Editing a minibinder against methylated diphthine methylhydrolase

The starting design was a 91-residue minibinder that laid its third strand alongside a strand of the target and rested its second helix on the neighboring surface. The target was methylated diphthine methylhydrolase from Macrostomum lignano, possibly just one domain of it. Nothing was measured at the bench, and every structure and outcome here came from prediction.

Target sequence: MIVEHPTVPYLFLSGSYDESVRVWDTRALGRPVHSLSVGGGVWRLKWSACCQRLLCAAMYNGFKVLAFSSATGLQLLEEFNSPHSSIAYGADWVGSFSESDRQLVATCSFYDHLLCLWSHSF

Starting binder sequence: GSDESRVTARVTNDDRGFTLTAEIVYDRSTHILIVRFTLIDSPGGGRSYTREELREFAEAIVDVMIDRFGIDVDLEDVVDDILEKLAILLA

Backbone model:
């Protein structure tokens, strides 16, 4: 799967069944600029509205919140696994732009019939 | 903790003869809301809910968040996002 970088027009990101999230530069496509293994096939990849966080559903390895900067690359900031016990199917940020240091996240897993609402601290 | 950390949300559709229910639990120390579906029935053998039915359930979840758990959200701000997750889960 592919998502554009929200503020840098020549960057885009990919999520792969090989369990990596990669950052690509359209001006030099020979290899990824950055790569991070999330430990599971990448099913969802969602930017926060503030463009500072990337939410990832990593199938059999739960949910991840990542950040990217040119200085530090891709970084894993938070994992949300329990109470989910099944394939990470759905993930997205919930609500409009908030001026608080938190934003709600909705995650769902299929076979355990579970929806969680939790918050990520920026 | 809260003494009232568990609520059952229920939506019924008399025309289609089903009830969608879930147990909703809120952990105040971690701020995690957990919705576990306990009775999932759908006419015709598949999970085929109309968008209106999913909205009713999404609104019930948000009402519980606000009224029972005091979570500071605006129903109109979050209901569509929760609806979309329900559509994925219950499809």

Binder residues Leu33, Val35 and Phe37 paired backbone to backbone with target Leu117, Leu115 and His113, and packed against them too. Along the helix, binder Asp77 through Leu89 covered target residues between Tyr89 and Ser96, along with Ala106 and Cys108. Each variant was built on the baseline, the best design up to that point, and compared with it. Edited residues are always the binder's.

The first variant was Leu33→Val + Ile82→Ala. Leu33 paired with and packed on target Leu117, while Ile82, in the helix, grazed target Leu115 and Leu117. With these edits, the binder was predicted to bind less strongly, and the baseline stayed. Val33 kept the backbone hydrogen bond but not the packing, Ala82 made no steady contact, and the pose shifted. Both edits removed carbon near target Leu117, so thinner hydrophobic cover was a plausible cause, though neither could be blamed alone.

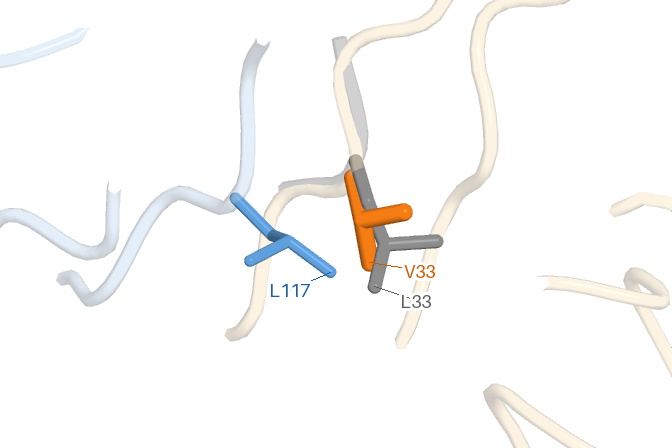
Leu33→Val beside target Leu117, with the old side chain in gray, the new one in orange and the target in blue. Each close-up shows one of several predicted models, with close polar atoms joined by dashes; the text goes by what most predictions agree on, which may be fewer bonds.

Asp77→Ser + Leu89→Val changed both ends of the helix's footprint. Asp77 lay against target Gly95 and Ser96, hydrogen-bonding to the latter, and Leu89 packed on target Cys108 and His113. Predicted binding moved neither clearly up nor down, and the pair was not kept. Val89 held the same partners, while Ser77 only brushed the loop, suggesting that the bonds to target Ser96 were worth little.

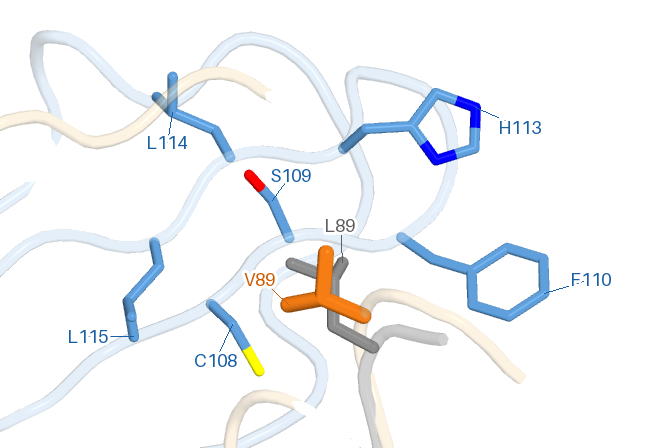
Leu89→Val near target Cys108, Phe110 and His113.

Leu89→Ile revisited the residue on target Cys108 and His113, this time alone. Incorporating it reduced predicted affinity, and it was dropped. Ile89 kept both partners and added packing on target Leu115 and a backbone hydrogen bond to target Tyr89. Elsewhere, binder Asp77 loosened from target Ser96, and binder Asp81 came close to the like charge of target Asp92. That repulsion may have offset the gains, but the contacts gave no firm explanation.

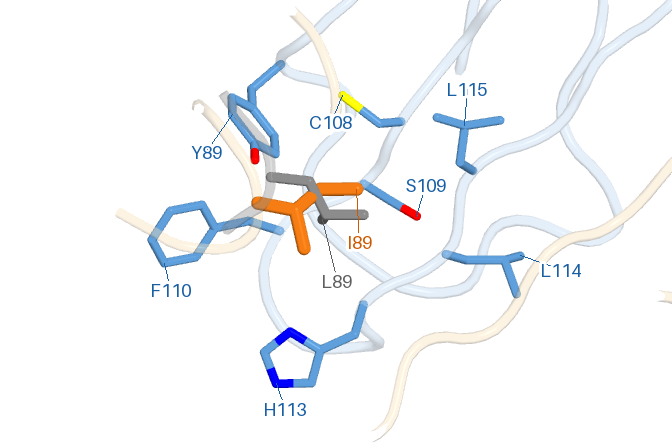
Leu89→Ile among target Tyr89, Cys108, His113 and Leu115.

Leu86→Trp replaced a helix residue that only just reached target Leu115. Its computed effect on binding was strongly unfavorable, and it was discarded. No reliable pose emerged, so there were no new contacts to read. The indole may have been too bulky for the space, or may have disturbed the binder's own packing.

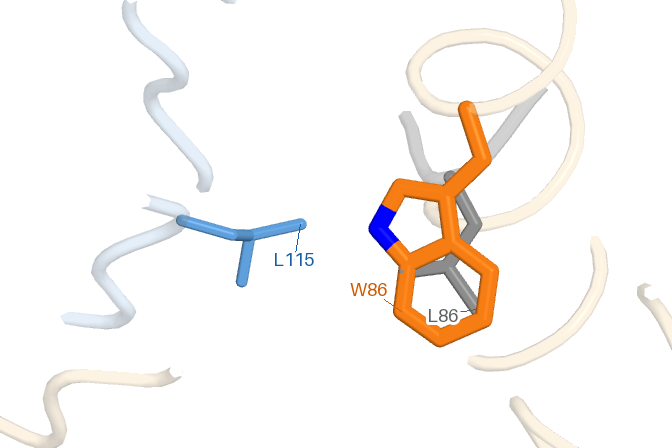
Leu86→Trp near target Leu115.

Next came Arg36→Met + Val73→Tyr. Arg36, on the pairing strand, hydrogen-bonded to the backbone of target Asp112 and packed on target Leu114; Val73, in a loop, lightly touched target Leu104. So edited, the binder was expected to bind far less strongly, and the baseline stood. Tyr73 packed on target Leu104, but Met36 now lay on target Pro83 and Cys116, and binder Val35 took over from Leu33 as the partner of target Leu117. The strand had slipped out of its original register. Losing the arginine's anchoring bond could have allowed that, as could a push from the tyrosine.

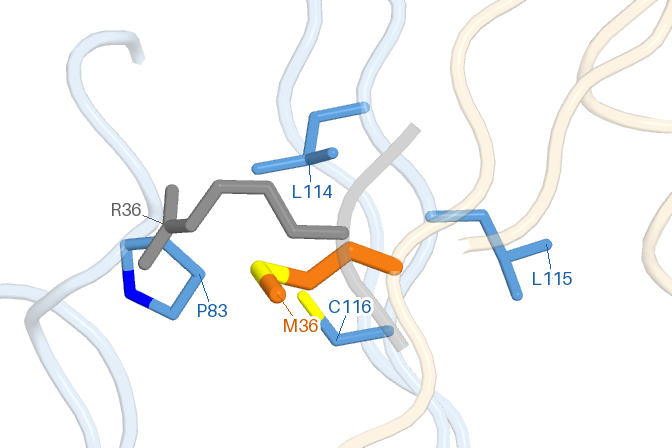
Arg36→Met with target Pro83, Leu114 and Cys116, the earlier binder superimposed on the variant's pose.

Met65→Asp changed a loop residue that packed on target Leu117. Predicted binding went sharply upward, and this variant became the baseline. Asp65 itself had no lasting contact with the target. Instead, binder Phe69 packed on target Leu104 and Leu117 and made a backbone hydrogen bond to target Arg102, while binder Asp77 let go of target Ser96. The gain was probably indirect: aspartate prefers solvent, and removing the methionine may have let the loop settle with an aromatic ring on the two leucines.

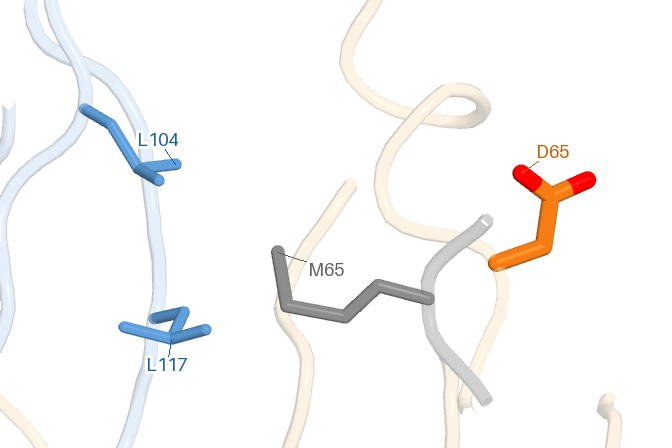
Met65→Asp near target Leu104 and Leu117.

Leu33→Phe enlarged the strand residue that paired with and packed on target Leu117. The edit lowered modelled affinity and was not retained. Phe33 made the same contacts as leucine, so these did not explain the loss. Taken with the earlier valine variant, it hinted that leucine was about the size this spot could use.

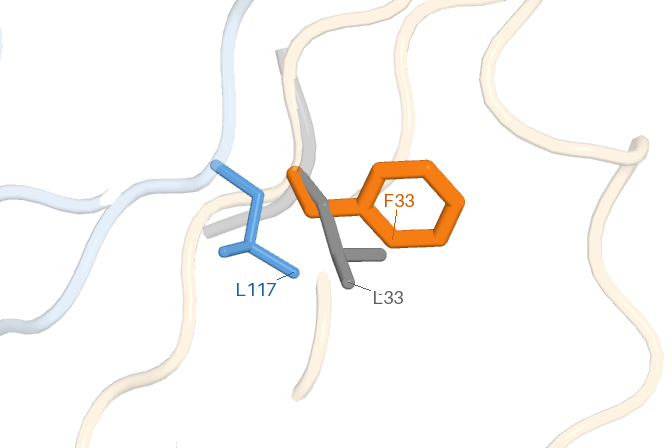
Leu33→Phe against target Leu117.

In Leu39→His + Ile88→Val, the old strand residue Leu39 skimmed target His113, and the helix residue Ile88 packed on target Tyr89 and Cys108. The predicted effect was unfavorable, leaving the baseline unchanged. His39 found no steady partner, and Val88 only grazed target Arg44 and Tyr89. The shorter side chain probably covered the tyrosine ring less well, although the histidine may have shared the cost.

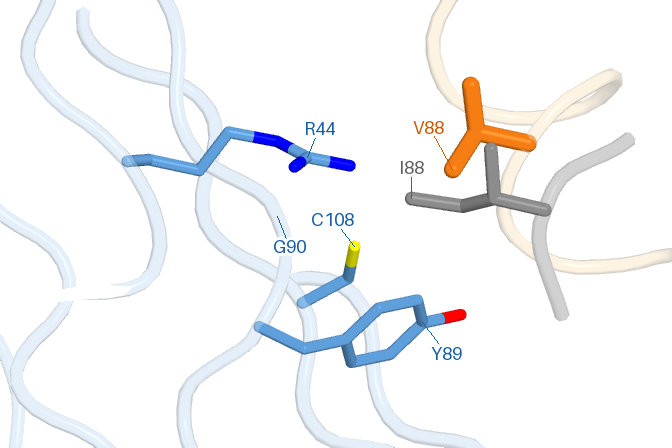
Ile88→Val near target Arg44, Tyr89 and Cys108.

Leu39→Tyr + Ile71→Tyr introduced two aromatic rings. Leu39 was again marginal at target His113, whereas Ile71, in the loop, packed on target Arg102, Gln103 and Leu104. With both edits, binding was predicted to be much weaker, and they were set aside. Neither tyrosine held on to the target, and binder Phe69 lost its bond to target Arg102. Disruption of the loop's fit seemed the likelier cause, though position 71 was not tested alone.

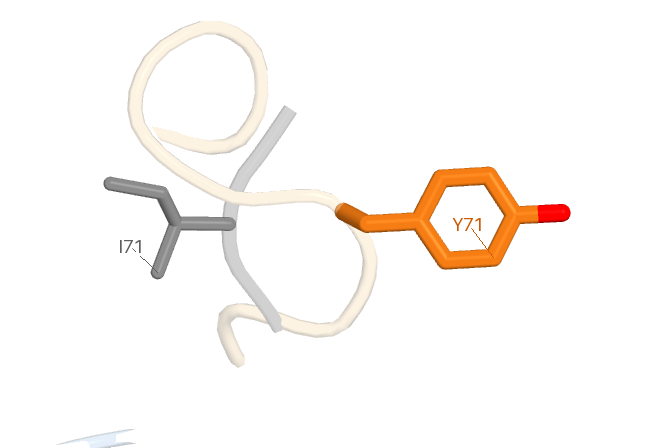
Ile71→Tyr, with the earlier binder superimposed on the variant's pose and no target residue near enough to draw.

Phe37→Asp + Ile82→Val altered both strand and helix. Phe37 paired with and packed on target His113, and Ile82 by now packed on target Leu115. Computed binding turned steeply downward, and neither edit was kept. The complex could not be placed with confidence. Aspartate is a poor strand former and offers no ring to lay against histidine, which made it the natural suspect, but trimming Ile82 could also have contributed.

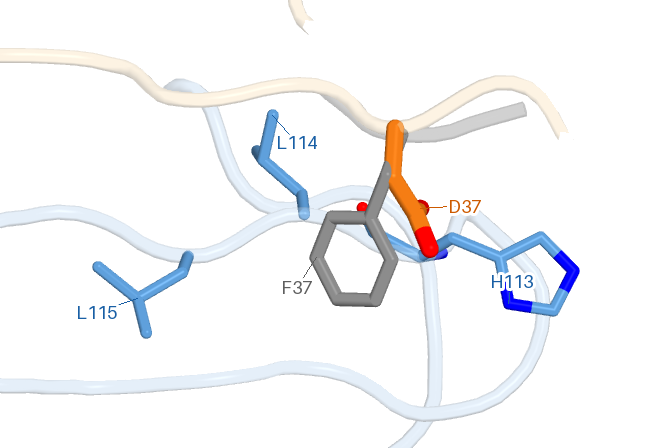
Phe37→Asp beside target His113, Leu114 and Leu115.

Val78→Thr swapped a methyl for a hydroxyl on a helix residue in light contact with target Val94, Leu104 and Leu117. Incorporating it greatly reduced predicted affinity, so valine stayed. The pose shifted, Thr78 brushed target Val94 and Ala106, and binder Lys85 came off target Gly90 and Ala91. The two side chains have nearly the same shape, so the likely problem was a polar group in greasy surroundings.

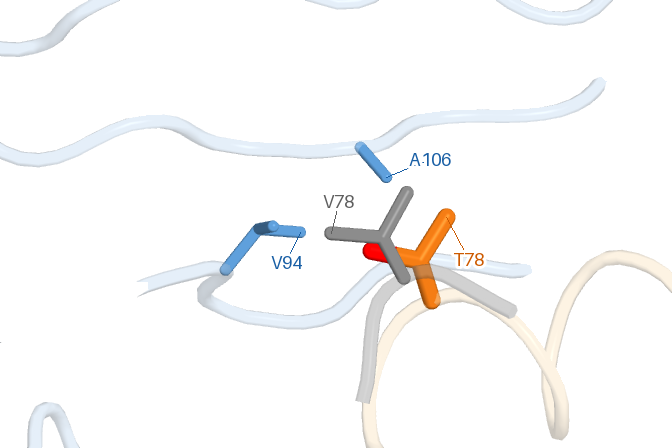
Val78→Thr near target Val94 and Ala106, the earlier binder superimposed on the variant's pose.

Asp81→Val + Lys85→Gln neutralized two charges on the helix. Asp81 packed on target Val94 and sat near target Asp92. Lys85 formed a salt bridge with that same aspartate and lay across target Gly90, Ala91, Ala106, Cys108 and Leu115. The modelled effect was favorable, and the pair was carried forward in a new baseline. Val81 packed on target Val94 without the repulsion, and Gln85 retained target Gly90, Cys108 and Leu115. On this largely nonpolar surface, shedding two charges may have been worth more than the salt bridge, though the credit could not be divided between the edits.

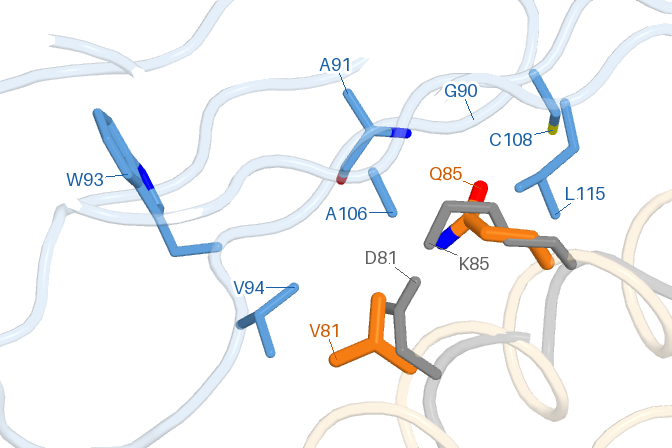
Asp81→Val + Lys85→Gln over target Gly90, Val94, Cys108 and Leu115.

Asp77→Asn changed a residue whose remaining contact was with target Gly95. The edited binder was predicted to bind far less strongly and was not adopted. Asn77 moved onto target Asp92 and Val94 and hydrogen-bonded to the backbone of target Trp93. As the pose shifted, binder Ile32 left target Pro83 and Cys116, and binder Phe69 lost its bond to target Arg102. Since serine had been tolerated in an earlier pair, lost charge alone was an unconvincing explanation; the amide may have favored a competing placement.

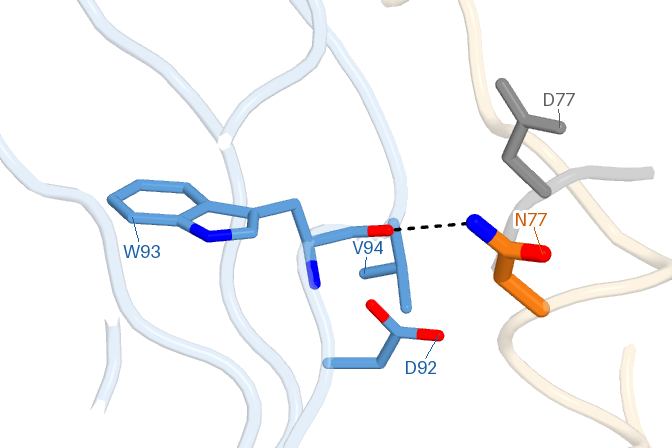
Asp77→Asn with target Asp92, Trp93 and Val94, the earlier binder superimposed on the variant's pose.

Ile88→Leu reshaped the side chain resting on target Tyr89. Predicted binding showed no clear movement, and isoleucine was retained. Leu88 still packed on the tyrosine and also reached target Arg44. Either isomer apparently supplied enough hydrophobic bulk for the ring.

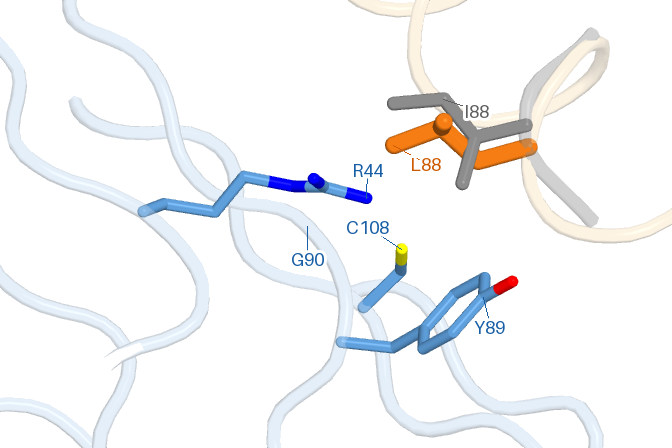
Ile88→Leu near target Arg44 and Tyr89.

Glu84→Leu replaced a helix residue that lay close to the like charge of target Asp92. The edit reduced expected affinity and was left out. Leu84 made no stable contact, so the repulsion was gone but a hydrophobic side chain was probably left exposed. The contacts alone did not account for the loss.

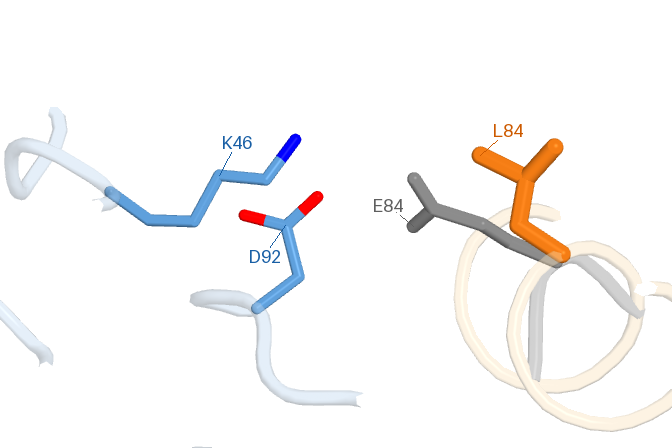
Glu84→Leu near target Lys46 and Asp92.

Asp41→Thr + Val78→Thr combined a loop position that had no steady target contact with the valine now packed on target Val94. The predicted effect was unfavorable, and the baseline held. Thr41 stayed clear of the target and Thr78 still met Val94, but binder Gln85 moved from target Cys108 and Leu115 to Ala91. This agreed with the earlier sign that position 78 preferred a nonpolar side chain, though a role for Thr41 could not be excluded.

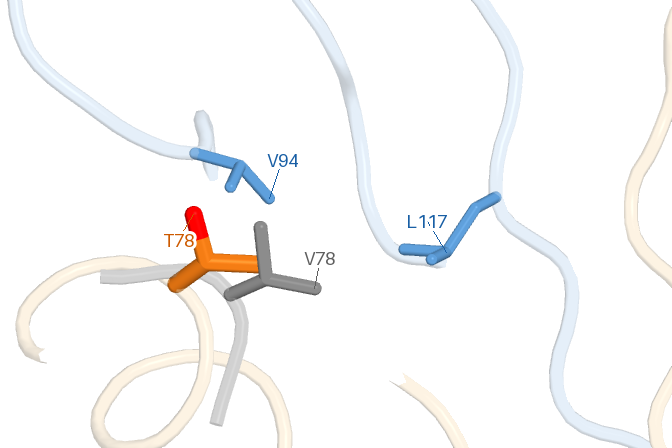
Val78→Thr near target Val94 and Leu117.

The best design overall carried Met65→Asp + Asp81→Val + Lys85→Gln. It was predicted to bind much better than the starting design, with a confidently modelled interface.

Final binder sequence: GSDESRVTARVTNDDRGFTLTAEIVYDRSTHILIVRFTLIDSPGGGRSYTREELREFAEAIVDVDIDRFGIDVDLEDVVDVILEQLAILLA

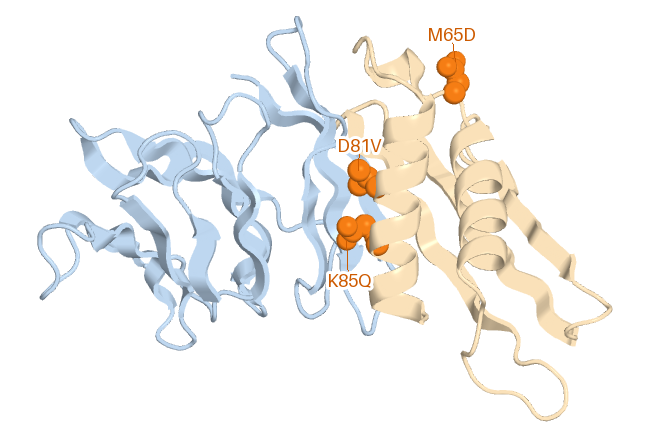
The final complex, with the target in pale blue, the binder in pale orange and the side chains that differ from the start as orange spheres.

For this target, the predictions favored a binder strand held in register along target His113 to Leu117, with hydrophobic Leu33, Val35 and Phe37, and with Arg36 reaching the backbone of target Asp112. They favored an aspartate at binder position 65, away from the interface, with Phe69 and Ile71 covering the patch around target Leu104. On the helix, they favored valines at 78 and 81 against target Val94, neutral Gln85 over target Gly90, Cys108 and Leu115, isoleucine or leucine at 88 on target Tyr89, and leucine at 89 on target Cys108. The changes to avoid, by the same predictions, were larger aromatics at binder 33 and 86, asparagine at 77, threonine at 78, leucine at 84 and isoleucine at 89, and probably tyrosine at 71 and aspartate at 37. New contacts tended not to pay when the strand or loop lost its seat.